# Mutations of a minibinder against a phage baseplate plug protein

The binder covers two strands near the N-terminus of a phage baseplate plug family protein, together with the loop that joins them. This surface offers exposed backbone for strand pairing, flanked by aromatic, aliphatic and charged side chains. All structures and binding outcomes described here are computational predictions, not measurements.

Target: MTISTKLPLFSEDIYRYSVVLAGQVRYLRFYYNQRASSWHVDIENEGHQTVIKGLALVADYPMMQDYSITGWDGYLYLFPKSNAHLINLKDSKFTIAEHYELYHVYVPERDLE

Starting binder, 84 residues: GEIVHAPQNVVGVFLESKDPKKKYGIAVMVGDDRLYKSYLTKEEYDRFMKDKEARKEFVKRAFGPKITEEEFQKIAALIEKMFQ

Co-folded model of the target and the binder:
């Protein structure tokens, strides 16, 4: 059984929020990196310790799936909506929420295969 | 395997926006499709950042008519975890 949780995207330049992912409170901070022309996210655990810093958002890719990060479960996935073909992800600084949806995806009890 | 969608309550704090009218704000997402935003003045933001009761007051005022009391309590708890 795979569990998917939708994560909101906003059009503000930088923002942060709290959410529960795989049973754990996480703090996500989003910002647009002008040099890289892409959105990035920092993730902290419940104790405000870094899980990952500067993860670039890329579409159609299971971000963090094979990173083997202690205390982290699952991956992030940026799904293009049907209108995403109208815009390049690198040009999406102010429109990412109109064209994409962000999800956290994990499989509880991974060893039950 | 089967994919199961797990709706969430999310609380956001907008920081360092370059639009001066939208520089400070709060947002909540209830479940996966009920998204609400409210912008704060500088003075409201300063109170929000410093005062637990101010945070509850602003959430209740901005989003209270749109959410249940149970949803408000969950959102308030998530906000306080951000400030620990």

Each mutant is built on the working design, the best so far, and compared with it. Residues belong to the binder unless marked as the target's.

## L15->I + K18->V + K81->W

L15->I + K18->V + K81->W ranks lower. The mutant has no reliable pose, so its contacts cannot be read. In the working design, L15 forms a backbone hydrogen bond with target I14, K18 grazes target D13, and helical K81 forms a salt bridge with target E46. Tryptophan cannot supply that charge, though any of the three mutations could be responsible.

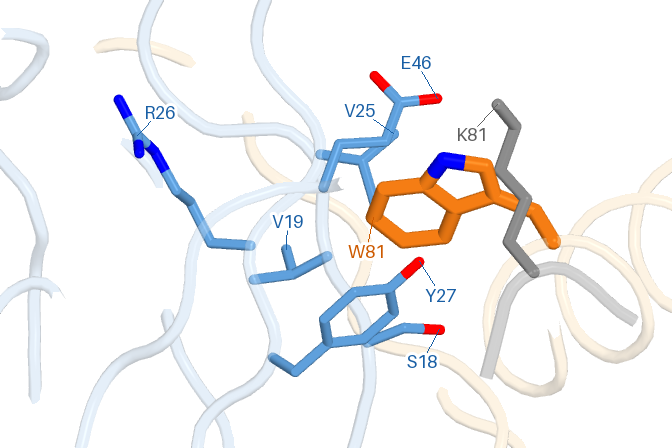
K81->W, overlaid on the earlier pose near target V25, Y27 and E46, with the old side chain gray, the new one orange and target residues blue. Each close-up shows one of several predicted models, with close polar atoms joined by dashes; the text goes by what most predictions agree on, which may be fewer bonds.

## E2->L + V11->T

Predicted binding is reduced by E2->L + V11->T, again without a dependable pose. E2 and V11 originally pair with the backbone of target T2 and S18, respectively. Such bonds need no particular side chain, so the contacts leave the decline unexplained.

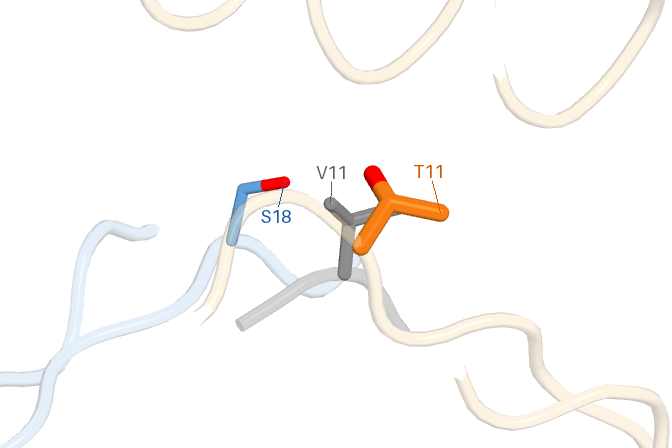
V11->T beside target S18.

## H5->N + K37->L

H5->N + K37->L underperforms in silico and cannot be placed with confidence. H5, in the first strand, had bonded to target S4 and rested against target K6. K37, in the fourth strand, had packed on target F10 and formed a salt bridge with target E12, which leucine cannot make.

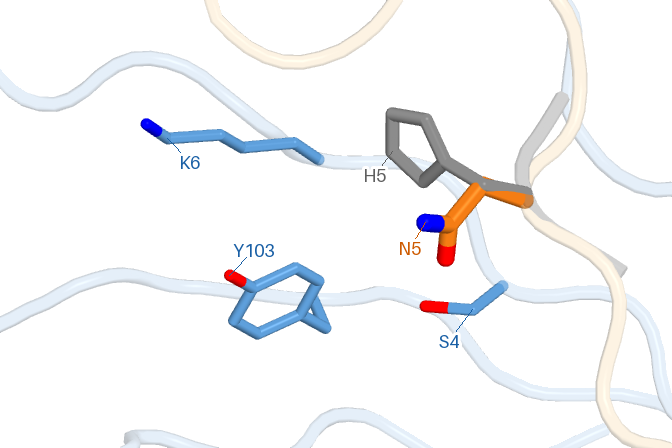
H5->N near target S4, K6 and Y103.

## I3->Y + H5->Y + Q8->F

The calculation disfavors I3->Y + H5->Y + Q8->F. Y3 retains the contact with target T2, but Y5 only brushes target S4. F8 makes no steady contact, whereas Q8 packed on target T5, V19 and V20 and bonded to the backbone of the last. Phenylalanine lacks the amide for that bond, one plausible cost among several.

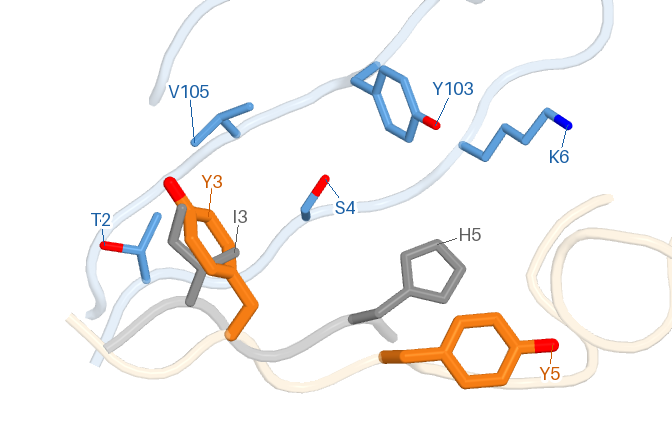
I3->Y and H5->Y near target T2, S4 and K6.

## E2->D + F14->Y

Predicted binding is essentially unchanged by E2->D + F14->Y. D2 loses the pairing with target T2. F14, in the second strand, lay against target F10, E12 and Y15, while Y14 instead packs and pairs with target R16. G12 gains a backbone bond to target S18, suggesting a shifted strand register of similar merit. The starting design is retained.

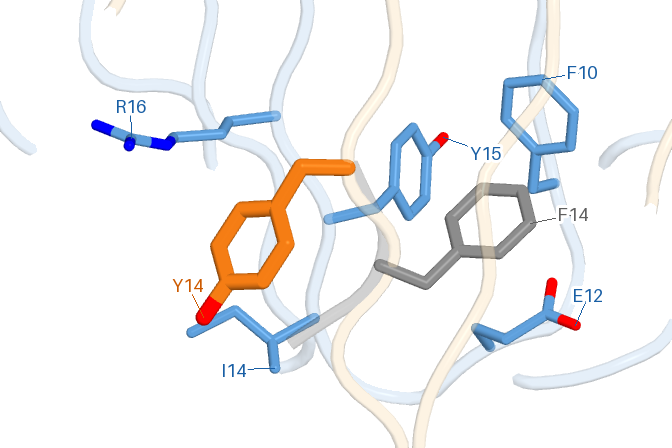
F14->Y among target F10, E12, Y15 and R16.

## L15->F + E16->N

L15->F + E16->N ranks far higher and becomes the working design. In the loop after the second strand, F15 keeps the backbone bond to target I14 and adds one to target D13, which S17 now also engages. N16, like E16, touches the target only lightly. Removing a negative charge near target E12 and D13 may let the loop settle, although neither mutation is tested alone.

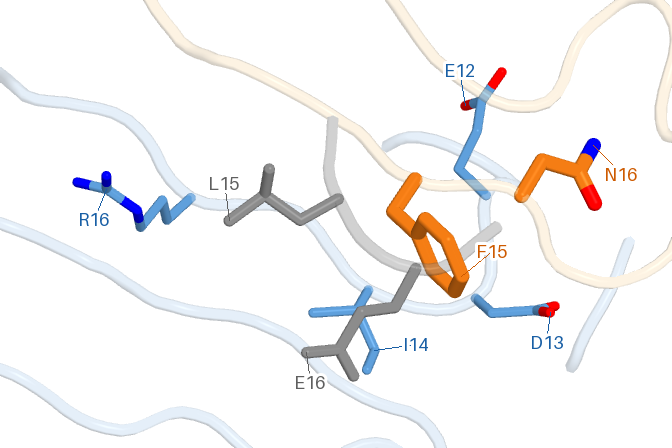
L15->F and E16->N near target E12, D13 and I14.

## F15->L + M29->H

F15->L + M29->H is a much poorer predicted binder. L15 still pairs with target I14, but the backbone bonds from positions 15 and 17 to target D13 disappear. H29, in the third strand, packs on target P8 as methionine did. The looser loop may account for part of the loss.

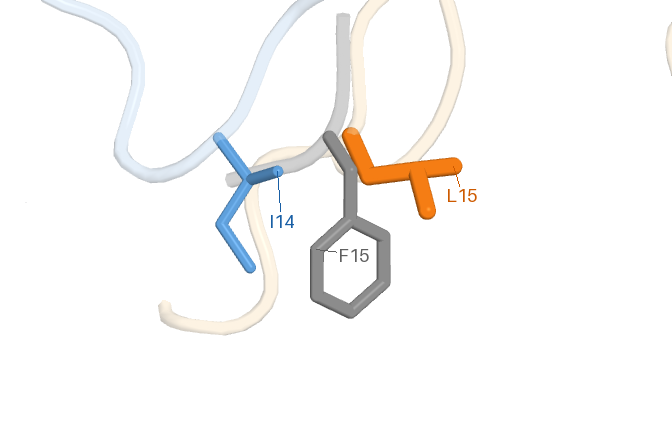
F15->L beside target I14.

## K21->S + M29->H

With K21->S + M29->H, predicted binding is sharply reduced. Loop position 21 has no steady target contact with either side chain, and H29 stays against target P8. Elsewhere, V13 loses its packing on target R16 and F14 on target Y15, hinting at an indirect effect.

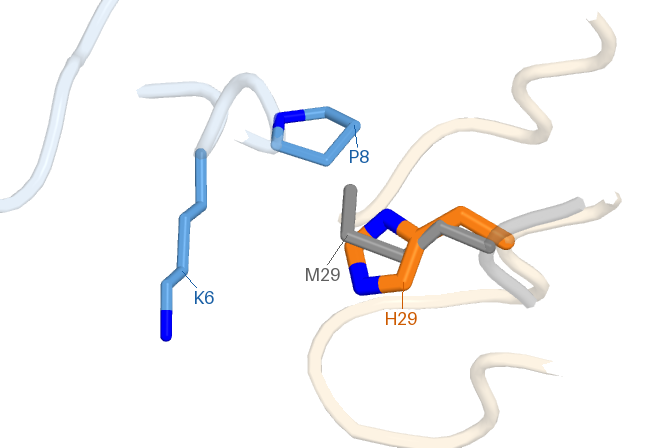
M29->H near target K6 and P8.

## E2->N + N9->I + M29->H

E2->N + N9->I + M29->H ranks far lower. N2 preserves the pairing with target T2, and position 9 still only skims target S18 and V19. H29 contacts target K6 in place of target P8, and A6 loses its bond to target T5. Histidine recurs in these declines, but always alongside other mutations.

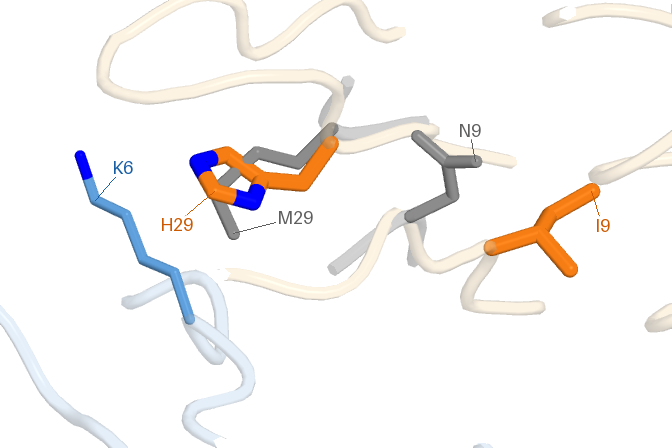
N9->I and M29->H with target K6, the earlier binder overlaid on the new pose.

## V4->Y + L78->M + M82->F

V4->Y + L78->M + M82->F is disfavored by the calculation. Y4 keeps the contacts of valine, and F82 packs on target R16, Y17, S18 and Y27 as M82 did. M78, in the same helix, loses the backbone bond to target S18, while V10 loses contact with target V19. The larger rings reach no new partners to offset these losses.

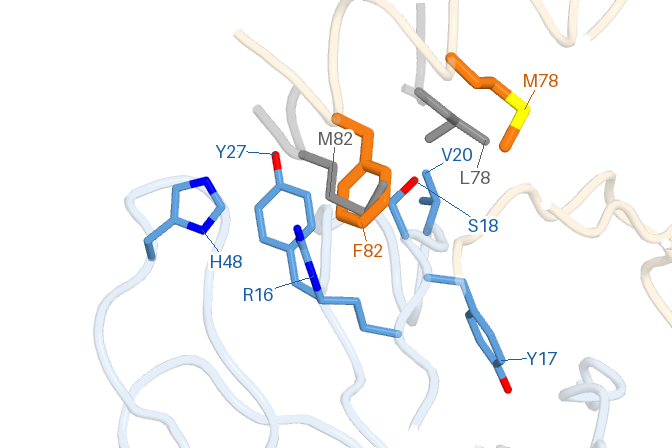
L78->M and M82->F near target R16, Y17, S18 and Y27.

## G25->F + M29->H

G25->F + M29->H underperforms severely in silico. G25, in the third strand, had no steady target contact, and M29 lay against target P8. Without a trustworthy pose for the mutant, no structural cause can be assigned.

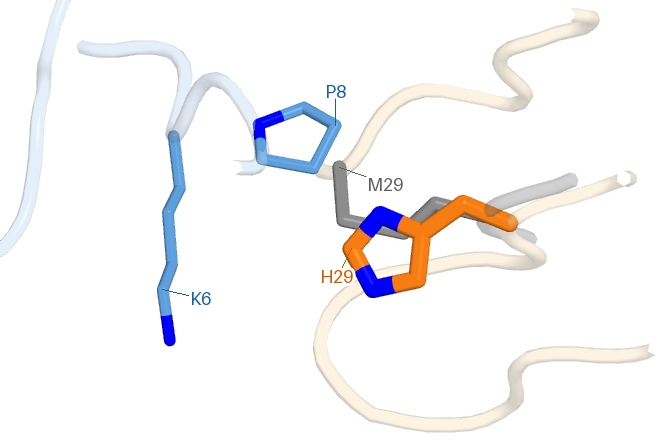
M29->H near target K6 and P8.

## H5->K + G25->F

Predicted binding is improved by H5->K + G25->F, and both mutations are carried forward. K5 gives up the hydrogen bond of histidine to target S4. F25 reaches target F10, E12 and Y15, placing a ring against an aromatic patch that glycine could not touch. This packing is a plausible source of the gain, yet the preceding mutant also carries F25, so any benefit appears to depend on context.

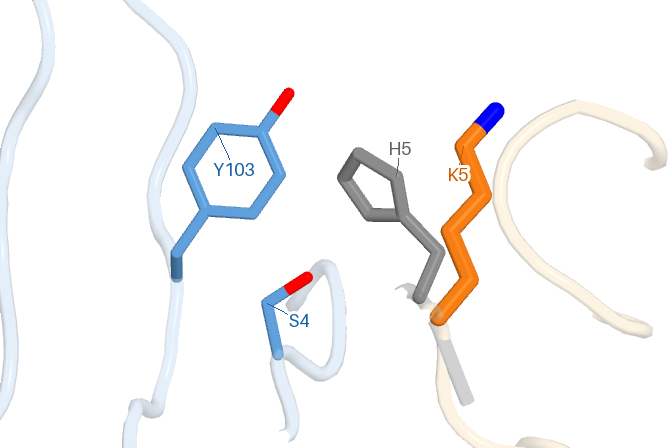
H5->K near target S4 and Y103.

## N9->I + F15->L + M29->H

N9->I + F15->L + M29->H is a much better predicted binder and becomes the working design. F15 had come to lie against target E12 and Y15. L15 instead pairs with target I14 and packs on target I14, Y15 and R16. N16 bonds to target D13, V11 regains its pairing with target S18, and F14 returns to target F10. I9 remains peripheral, and H29 keeps the contact of methionine with target K6 but not with target P8.

All three mutations appeared earlier in mutants that ranked far lower. Their combination, now alongside K5 and F25, may allow the second strand and its loop to seat more fully.

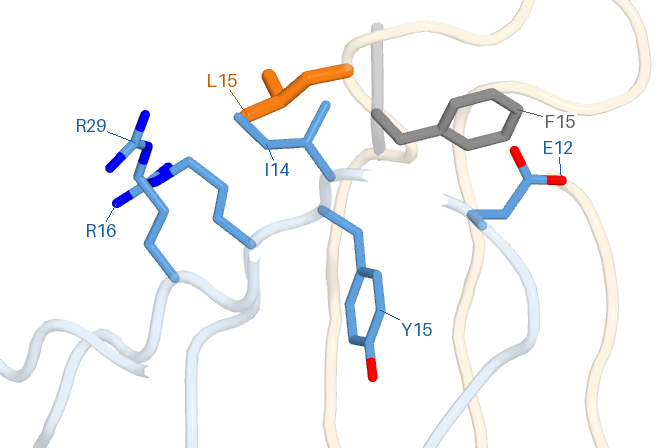
F15->L among target E12, I14, Y15 and R16.

## A6->N + F14->Y + L35->F

A6->N + F14->Y + L35->F ranks about level and is not kept. N6 adds packing on target I3 but loses the bond to target T5, and Y14 reproduces the contacts of phenylalanine. F35 extends from target P8 to target F10, which K37 no longer touches. These exchanges seem to cancel.

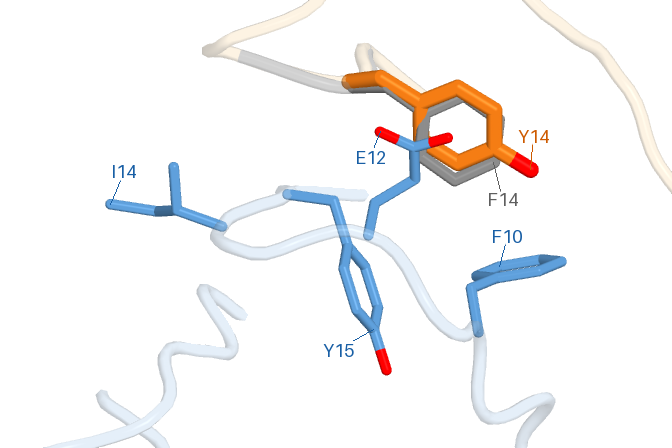
F14->Y among target F10, E12 and Y15.

## G12->I + N16->R

The calculation strongly disfavors G12->I + N16->R. Position 12 remains in slight contact with target R16 and Y17. Arginine at 16 might seem suited to target D13, but it only grazes that residue, whereas asparagine bonded to it and packed on target I14. L15 also loses its hold on target I14. Either the longer loop side chain or the added bulk in the strand could be the cause.

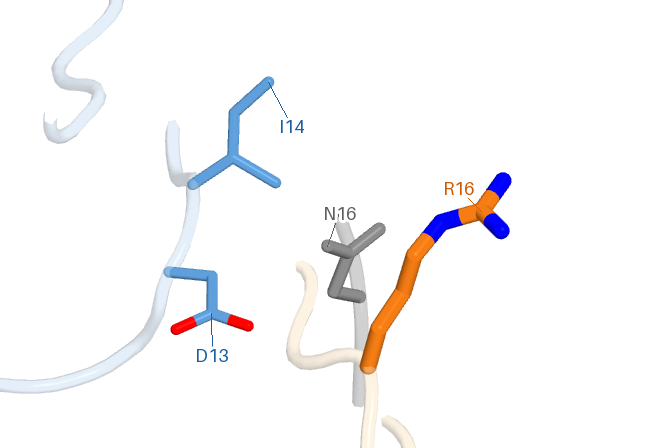
N16->R near target D13 and I14.

## A6->R + P7->H + H29->Y

A6->R + P7->H + H29->Y performs comparably in silico and is not adopted. R6 trades the bond to target T5 for packing on target I3, and loop position 7 stays marginal. Y29 spreads across target K6, L7 and P8, but N16 loses its bond to target D13 and L35 leaves target P8, perhaps offsetting the wider contact.

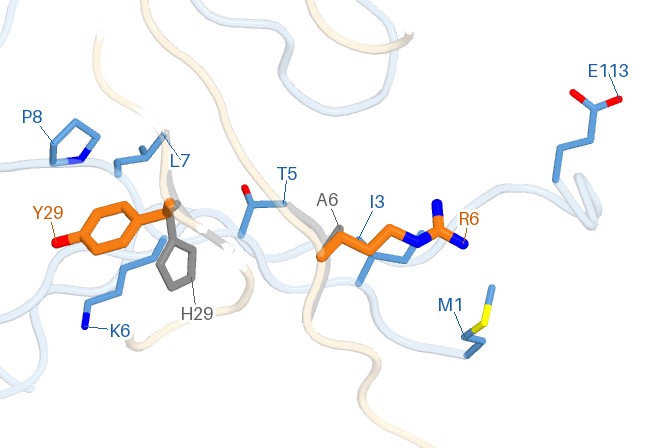
A6->R and H29->Y near target I3, K6, L7 and P8.

## What the predictions favor

The best design carries H5->K + N9->I + E16->N + G25->F + M29->H, with leucine restored at 15. It ranks far above the start, and its modelled interface is confident.

Final binder: GEIVKAPQIVVGVFLNSKDPKKKYFIAVHVGDDRLYKSYLTKEEYDRFMKDKEARKEFVKRAFGPKITEEEFQKIAALIEKMFQ

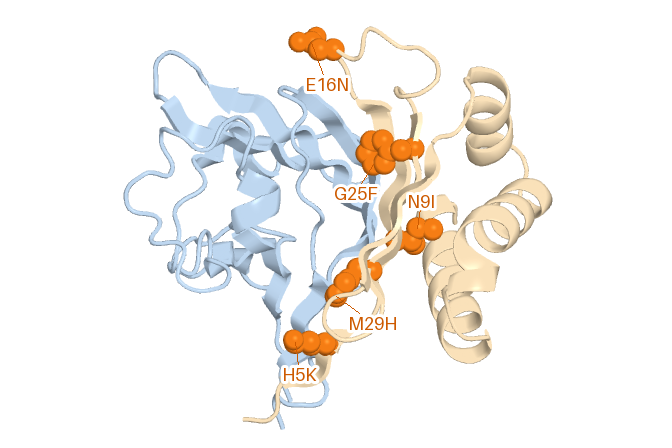
The final complex, with the target pale blue, the binder pale orange and side chains that differ from the start as orange spheres.

The predictions favor backbone pairing along both target strands. E2, V4 and A6 follow target T2 to T5, while V11, V13 and L15 pair with target S18, R16 and I14.

Nonpolar side chains fill in around this framework. V10 lies against target P8, Y17 and V19, and L35 against target P8. The rings of F14 and F25 meet target F10, with tyrosine also tolerated at 14. L78, M82 and the long chain of K81 cover target V20. Neutral amides suit the polar contacts: Q8 bonds to target T5 and V20, and N16 to target D13.

The calculations argue against combinations that replace Q8 with an aromatic residue, remove the lysine at 37 or 81, or enlarge positions 12 and 16 together, although no single mutation is isolated. Preferences at 9, 15, 25 and 29 appear to depend on the rest of the design, so these positions are best judged together.